Side-chain substitutions in a nanobody directed at an RnfH family protein

The surface covered by the nanobody on its target, an RnfH family protein from Pseudomonadota, consisted mostly of loops, with a small contribution from strands. It presented tyrosine rings and a proline-glycine segment alongside both acidic and basic side chains.

Target sequence: MGDALLLACCVMQSDYRLLHYDLDLVLPCTLESVLLALQSRGWIDSDQRYGYAVYGRRVKGADLLYPGDRLDCVLDLSSTPIERRRALALKRKNR

Starting nanobody (VHH, 112 residues): EVQLVESGGGLVQAGGSLRLSCVASGIISEDSPMAWYRQPPGNERDWVATITPRGTYYADSVKGRFTVSRDNAKNTLYLQMNSLEPEDTATYYCWDRFNSIWGQGTLVTVSS

Modelled complex:
């Protein structure tokens, strides 16, 4: 049985800002379990399509997360033309 | 083929100190998190400490007494264990996250 530990999460918002959260979780646990915890707190939108990475490496639902990890949740812009166009508009605004 | 070999275990009195080493015999990414786990006799393997590029992390039971460190030039992970208690008695294992490999373990026995 693992100890409850803080898992750092970086979640992209619909306006493409990055918000940082800490989750108390028993680790190791699956990405699926982490996503359920994020959803239950309203910190991630279950209707959006995200890519997930740890240490710059893509992770999938059954992959385990460990103490000290930071989960990066980024919107999957390659999956919707509207989201890609919105990202380009934001890039121009930030220029 | 990458192998991890732990050393530095032994018998020590309560209150004493030990330093464990874990030497990699192959290429370990400098960015790979590495960790120490321990398995007390008759129990499951428990997390002890992790070092990542972002910092070090410790189980509550060892915080303030144990320090994990890493020397990438020597391909070596260390665990400095101070103020040892009988409940620290376990086989200690080194783990490399990116290769998903474990060492063979080194036994630490803390006598009261």

Residues were numbered sequentially along each chain, without an antibody scheme. In the starting binder, P33 of CDR1 and T52 of CDR2 lay against target Y55, while framework W47 covered target L5 and P67. The other contacts came from R54 and Y57 of CDR2 and from W95, R97 and F98 of CDR3. All structures and binding outcomes were computed predictions, and none was measured. A script chose the binder substitutions, and each mutant was compared with the parent sequence, meaning the best design up to that point.

(1) In Y57S+F98M, the replaced tyrosine had rested on target G68, and the phenylalanine on target Y55 and R57. Predicted binding was weaker. The mutant could not be placed reliably on the target. Losing two aromatic rings probably removed useful packing surface, although the share of each substitution could not be separated.

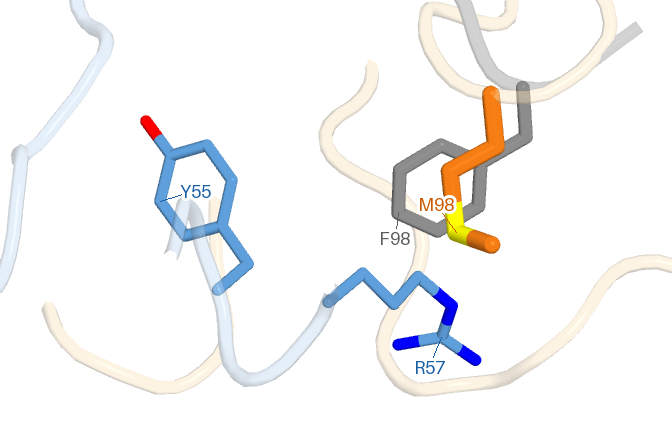
F98M beside target Y55 and R57, with the old side chain in gray, the new one in orange and target residues in blue. Throughout, dashed lines are the polar contacts of just the one model drawn; the text follows the consensus of the predictions, so the two can differ.

(2) P33W+R54Y exchanged the proline against target Y55 and the arginine that lay along target R70 and hydrogen-bonded to the target backbone at G68. This mutant ranked far worse, and its binding geometry was uncertain. One or both of the bulky new rings may have crowded the site.

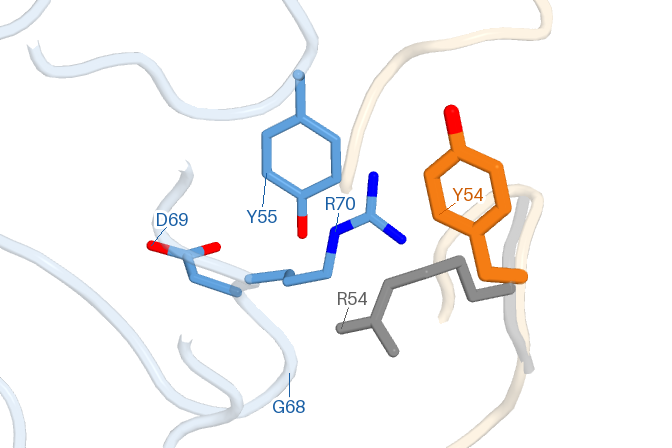
R54Y overlaid on the parent pose, with target Y55, G68, D69 and R70.

(3) R54T+F98E altered both the CDR2 contact with target G68 and R70 and the CDR3 contact with target Y55 and R57. Predicted binding was much weaker, and no dependable pose emerged. Glutamate could in principle pair with target R57, but any such attraction apparently failed to offset what the two substitutions cost.

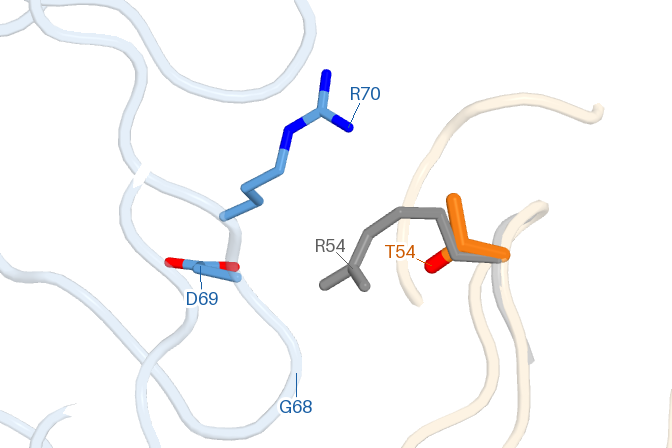
R54T overlaid on the parent pose, near target G68, D69 and R70.

(4) Y57N put a small amide in place of the ring lying over target G68. The mutant ranked worse. N57 only grazed that glycine, binder W47 traded its contact with target L5 for one with G68, and binder R54 lost its hydrogen bond to the target backbone. A short polar side chain seemed to cover this segment poorly, with consequences for neighbouring contacts.

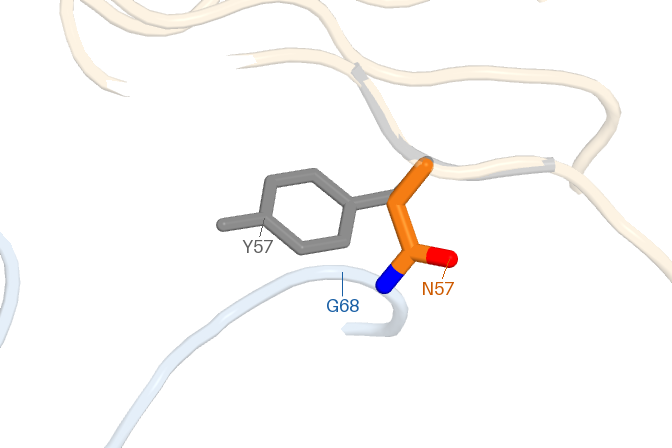
Y57N at target G68, with the parent binder superimposed on the mutant pose.

(5) T52I replaced the CDR2 threonine in contact with target Y55. The result was far weaker predicted binding, with no trustworthy placement of the nanobody. Isoleucine retains the branching of threonine but is larger and lacks its hydroxyl, so the position probably required small size, polarity or both.

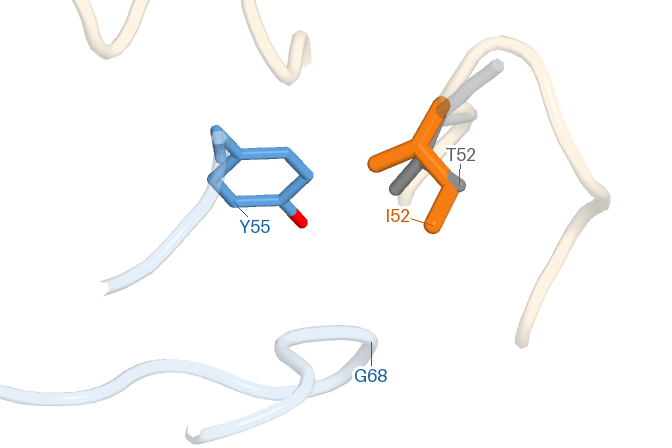
T52I overlaid on the parent pose, beside target Y55 and G68.

(6) F98G removed the side chain that leaned on target Y55 and R57. Predicted binding weakened. G98 formed a hydrogen bond from its backbone to target R57, and binder T52 shifted its contact from target Y55 to G68. The new bond apparently did not compensate for the reduced packing around the target tyrosine.

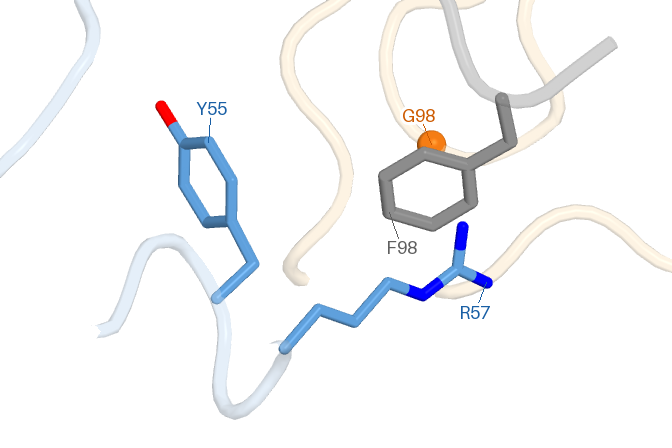
F98G with target Y55 and R57.

(7) Y57V+A59R changed two CDR2 residues, the tyrosine over target G68 and an alanine that scarcely reached target D3. The mutant ranked better and became the parent sequence. R59 formed a salt bridge with target D3, whereas V57 made only marginal contact with G68. Binder T50 gained a hydrogen bond to the target backbone at P67, and binder R54 lost its own at G68. The new charge pair was a plausible source of the gain, but neither substitution was tested alone.

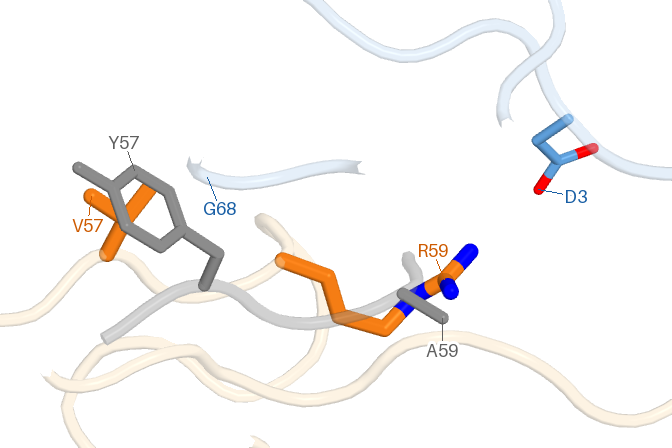
Y57V+A59R with target D3 and G68.

(8) F98P introduced proline where the CDR3 phenyl ring met target Y55 and R57. Against the new parent sequence, it ranked worse. P98 touched target R57 and hydrogen-bonded to it through the backbone, and binder T50 gained contact with target G68. Like glycine, however, proline did not reach target Y55, which suggested that engaging the arginine alone was insufficient.

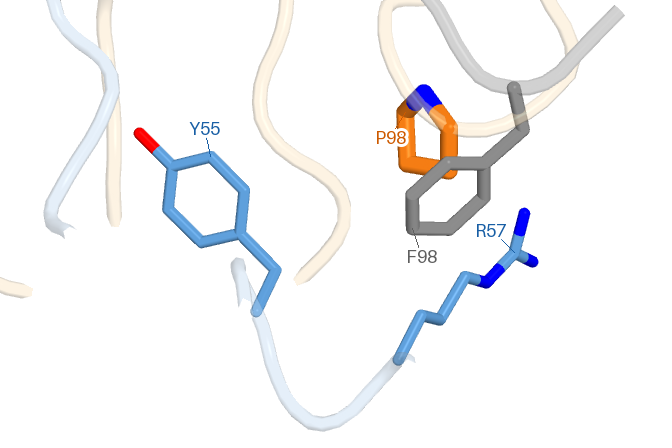
F98P beside target Y55 and R57.

(9) T50V+R54Q replaced the threonine bonded to the backbone of target P67 and the arginine that sat close to the like charge of target R70. Predicted binding was far weaker, and the complex could not be modelled with confidence. Valine has no hydroxyl to offer, and glutamine removes a repulsion without supplying an opposite charge, but the known contacts did not establish why the loss was so large.

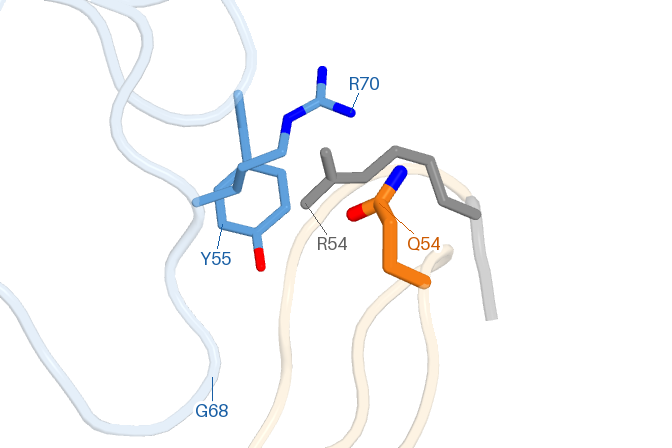
R54Q with target Y55, G68 and R70.

(10) R97V+F98Y affected adjacent CDR3 residues. The arginine had lain against target Y66 and formed a salt bridge with D69, while the phenylalanine had contacted target Y55 and R57. The pair ranked far worse and gave no reliable pose. Loss of the salt bridge was the more obvious chemical explanation, although the added hydroxyl at position 98 could also have contributed.

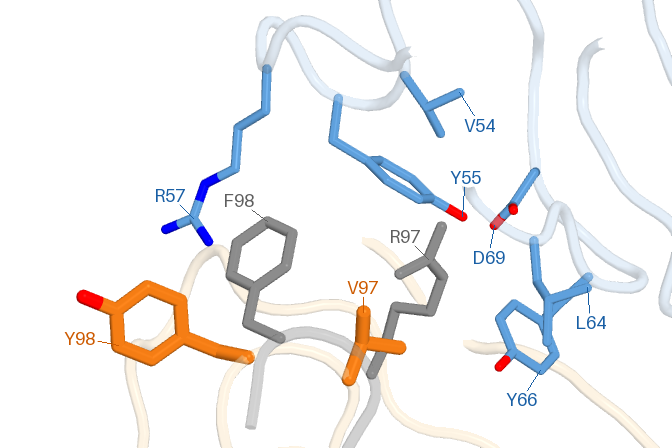
R97V+F98Y overlaid on the parent pose, with target V54, Y55, R57, L64, Y66 and D69.

(11) R97Y changed only the arginine that engaged target Y66 and D69. Here too, predicted binding was much weaker and the placement uncertain. Tyrosine offers ample packing surface but no positive charge for the target aspartate. Together with the preceding mutant, this pointed to a need for the charge and flexible reach of arginine.

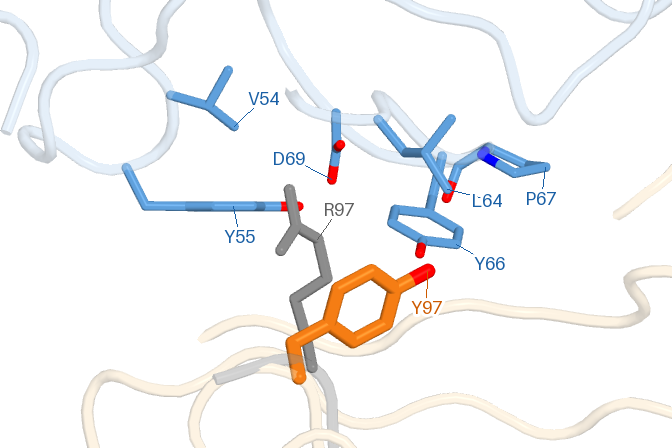
R97Y overlaid on the parent pose, among target V54, Y55, L64, Y66, P67 and D69.

(12) R54D+F98Q reversed the charge next to target R70 and substituted an amide for the ring on target Y55 and R57. This combination ranked worse. D54 found no consistent partner, and Q98 kept contact with target R57 but not Y55. The lost tyrosine contact recalled the glycine and proline mutants, although this comparison alone could not assign the cause.

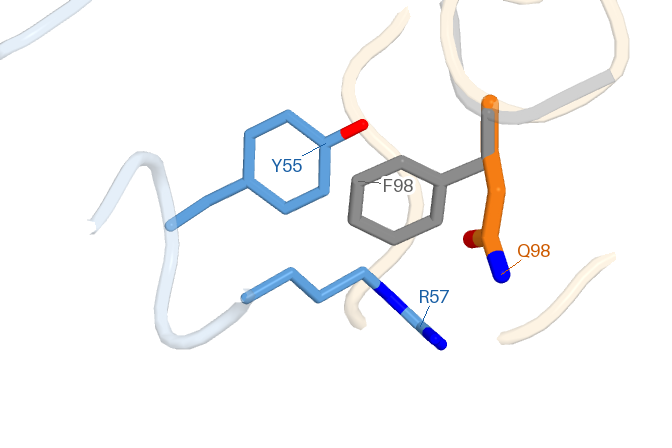
F98Q next to target Y55 and R57.

(13) R54D was then made singly, replacing the arginine near the positively charged target R70. Predicted binding was stronger, and the substitution was carried forward. D54 formed a salt bridge with target R70, and binder R97 gained a hydrogen bond to the backbone of target L64. Turning a repulsion into an attraction probably accounted for the gain. Because the preceding mutant differed only by F98Q, that substitution had evidently outweighed the benefit of the aspartate.

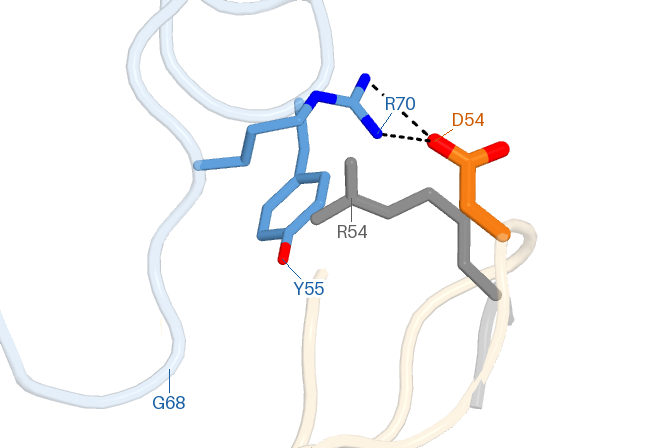
R54D with target Y55, G68 and R70.

(14) W95I exchanged the CDR3 tryptophan that rested against target Y66. The mutant ranked far worse than the parent sequence, and no convincing bound arrangement was found. A compact, branched side chain presumably could not reproduce the broad, flat surface that the indole presented to the tyrosine.

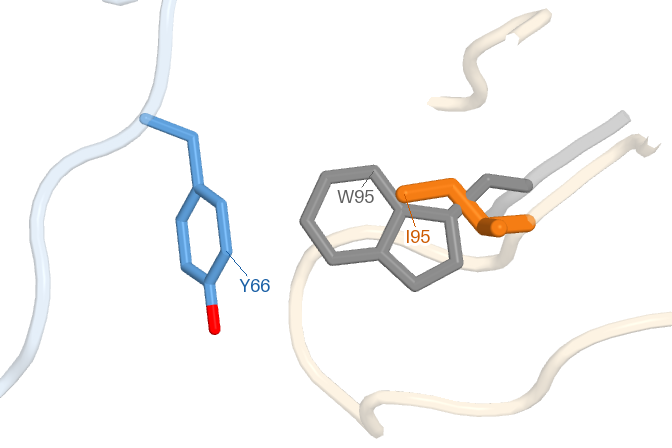
W95I beside target Y66.

(15) P33A trimmed the CDR1 residue adjoining target Y55. Weaker predicted binding followed. A33 still touched the tyrosine, and binder F98 added a contact with target V54, so the contacts did not explain the result. Proline may have helped by restraining the shape of the loop.

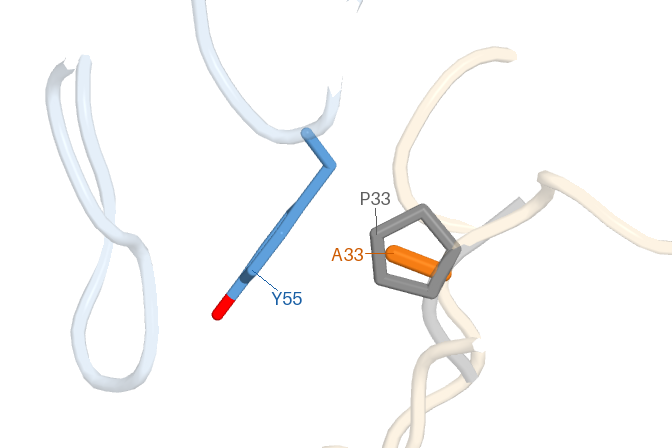
P33A beside target Y55.

(16) F98M, now on its own, replaced the ring against target Y55 and R57 with a flexible thioether chain. It ranked worse. M98 preserved both contacts, but binder R97 lost its hydrogen bond to target L64. Simply reaching the same partners therefore seemed inadequate, and the rigid phenyl ring may both have fitted them better and steadied the adjacent binder arginine.

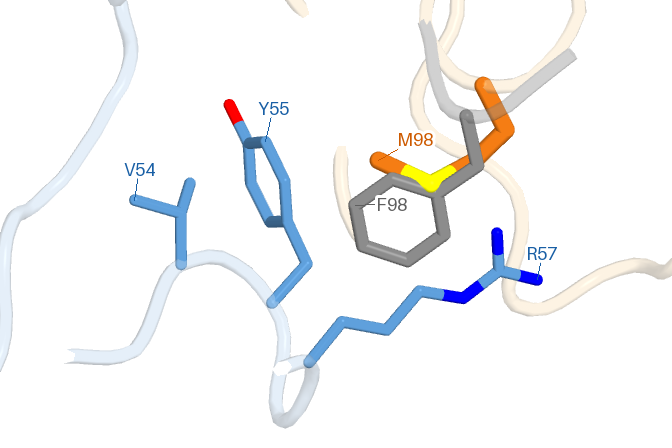
F98M with target V54, Y55 and R57.

(17) P33L+T50A enlarged the residue against target Y55 and shortened a threonine that by then only brushed target P67 and G68. Predicted binding was far weaker, leaving the pose unresolved. The proline substitution was the likelier cause, since alanine there had already been unfavourable, but an effect of T50A could not be excluded.

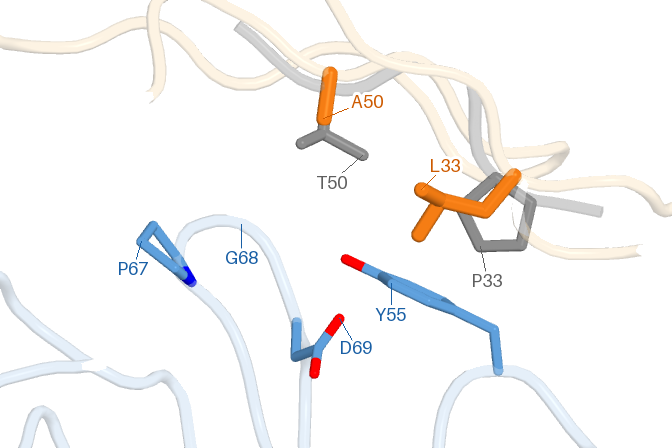
P33L+T50A overlaid on the parent pose, with target Y55, P67, G68 and D69.

(18) T50S+V57L altered two lightly engaged CDR2 residues, the threonine skirting target P67 and G68 and the valine at the edge of G68. The mutant ranked better, and both substitutions entered the parent sequence. L57 settled against target P67, S50 remained in only faint contact with it, and binder R97 added packing against target D69. The longer reach of leucine offered a reasonable explanation, though its effect was not isolated from that of serine.

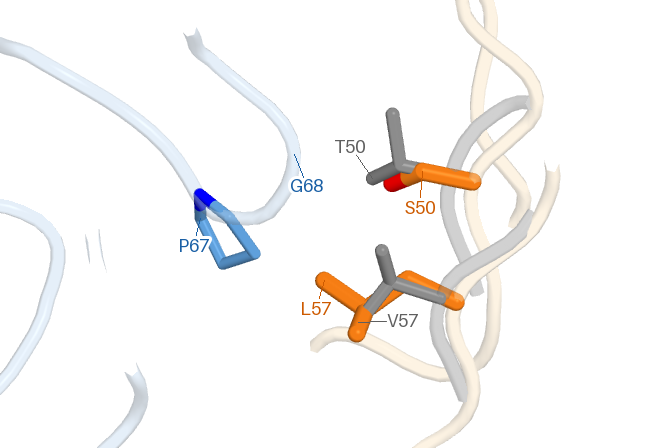
T50S+V57L at target P67 and G68, with the earlier binder superimposed on the mutant pose.

(19) S50I placed a larger, hydrophobic side chain where serine had just reached target P67. Predicted binding was essentially unchanged, and serine was retained. I50 lay against target P67 and G68, but binder L57 lost its contact with P67 and binder R97 its packing against target D69. Binder D46 also came near the like charge of target D3. These gains and losses appeared to cancel.

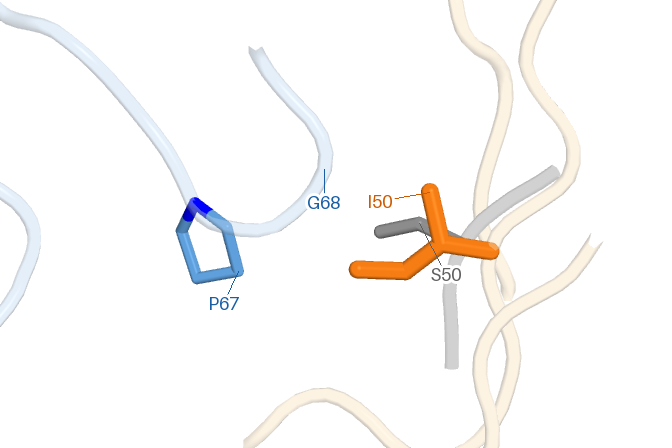
S50I with target P67 and G68.

The best design overall was mutant 18, which carried T50S+R54D+Y57L+A59R relative to the starting nanobody. It ranked far better than the start, and its interface was predicted with moderate confidence.

Final nanobody: EVQLVESGGGLVQAGGSLRLSCVASGIISEDSPMAWYRQPPGNERDWVASITPDGTLYRDSVKGRFTVSRDNAKNTLYLQMNSLEPEDTATYYCWDRFNSIWGQGTLVTVSS

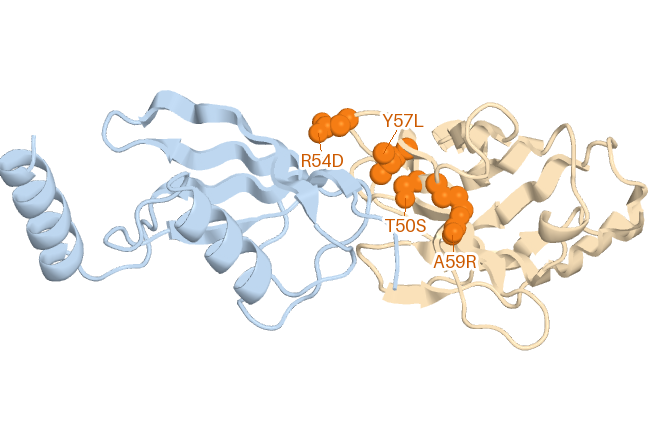
The whole final complex, with the target in pale blue, the binder in pale orange and the side chains that differ from the start as orange spheres.

Taken together, the predictions favoured a binder that fitted closely around target Y55 and Y66 and complemented the nearby charges. In the final model, target Y55 was surrounded by binder P33, T52, P53, D54 and F98, with hydrogen bonds to T52 and D54. The preferred side chains were proline at 33, the small, hydroxyl-bearing threonine at 52 and a phenyl ring at 98, where every mutant carrying a replacement ranked worse. Target Y66 was best served by the large aromatic W95 together with R97, which also paired with target D69 and bonded to the target backbone at L64. Opposite target R70, an acidic residue at binder position 54 was favoured over a basic one.

Around target P67, the best model used hydrophobic packing from binder L57 and from W47, which was never varied, while position 50 accepted serine and isoleucine about equally. Support for L57 and R59 came only from paired substitutions, and the salt bridge from R59 to target D3 was not among the final contacts. The predictions argued against short polar residues at 57 and against replacing P33 or F98. They weighed most heavily against a larger hydrophobic residue at 52, loss of the indole at 95 and removal of the arginine at 97.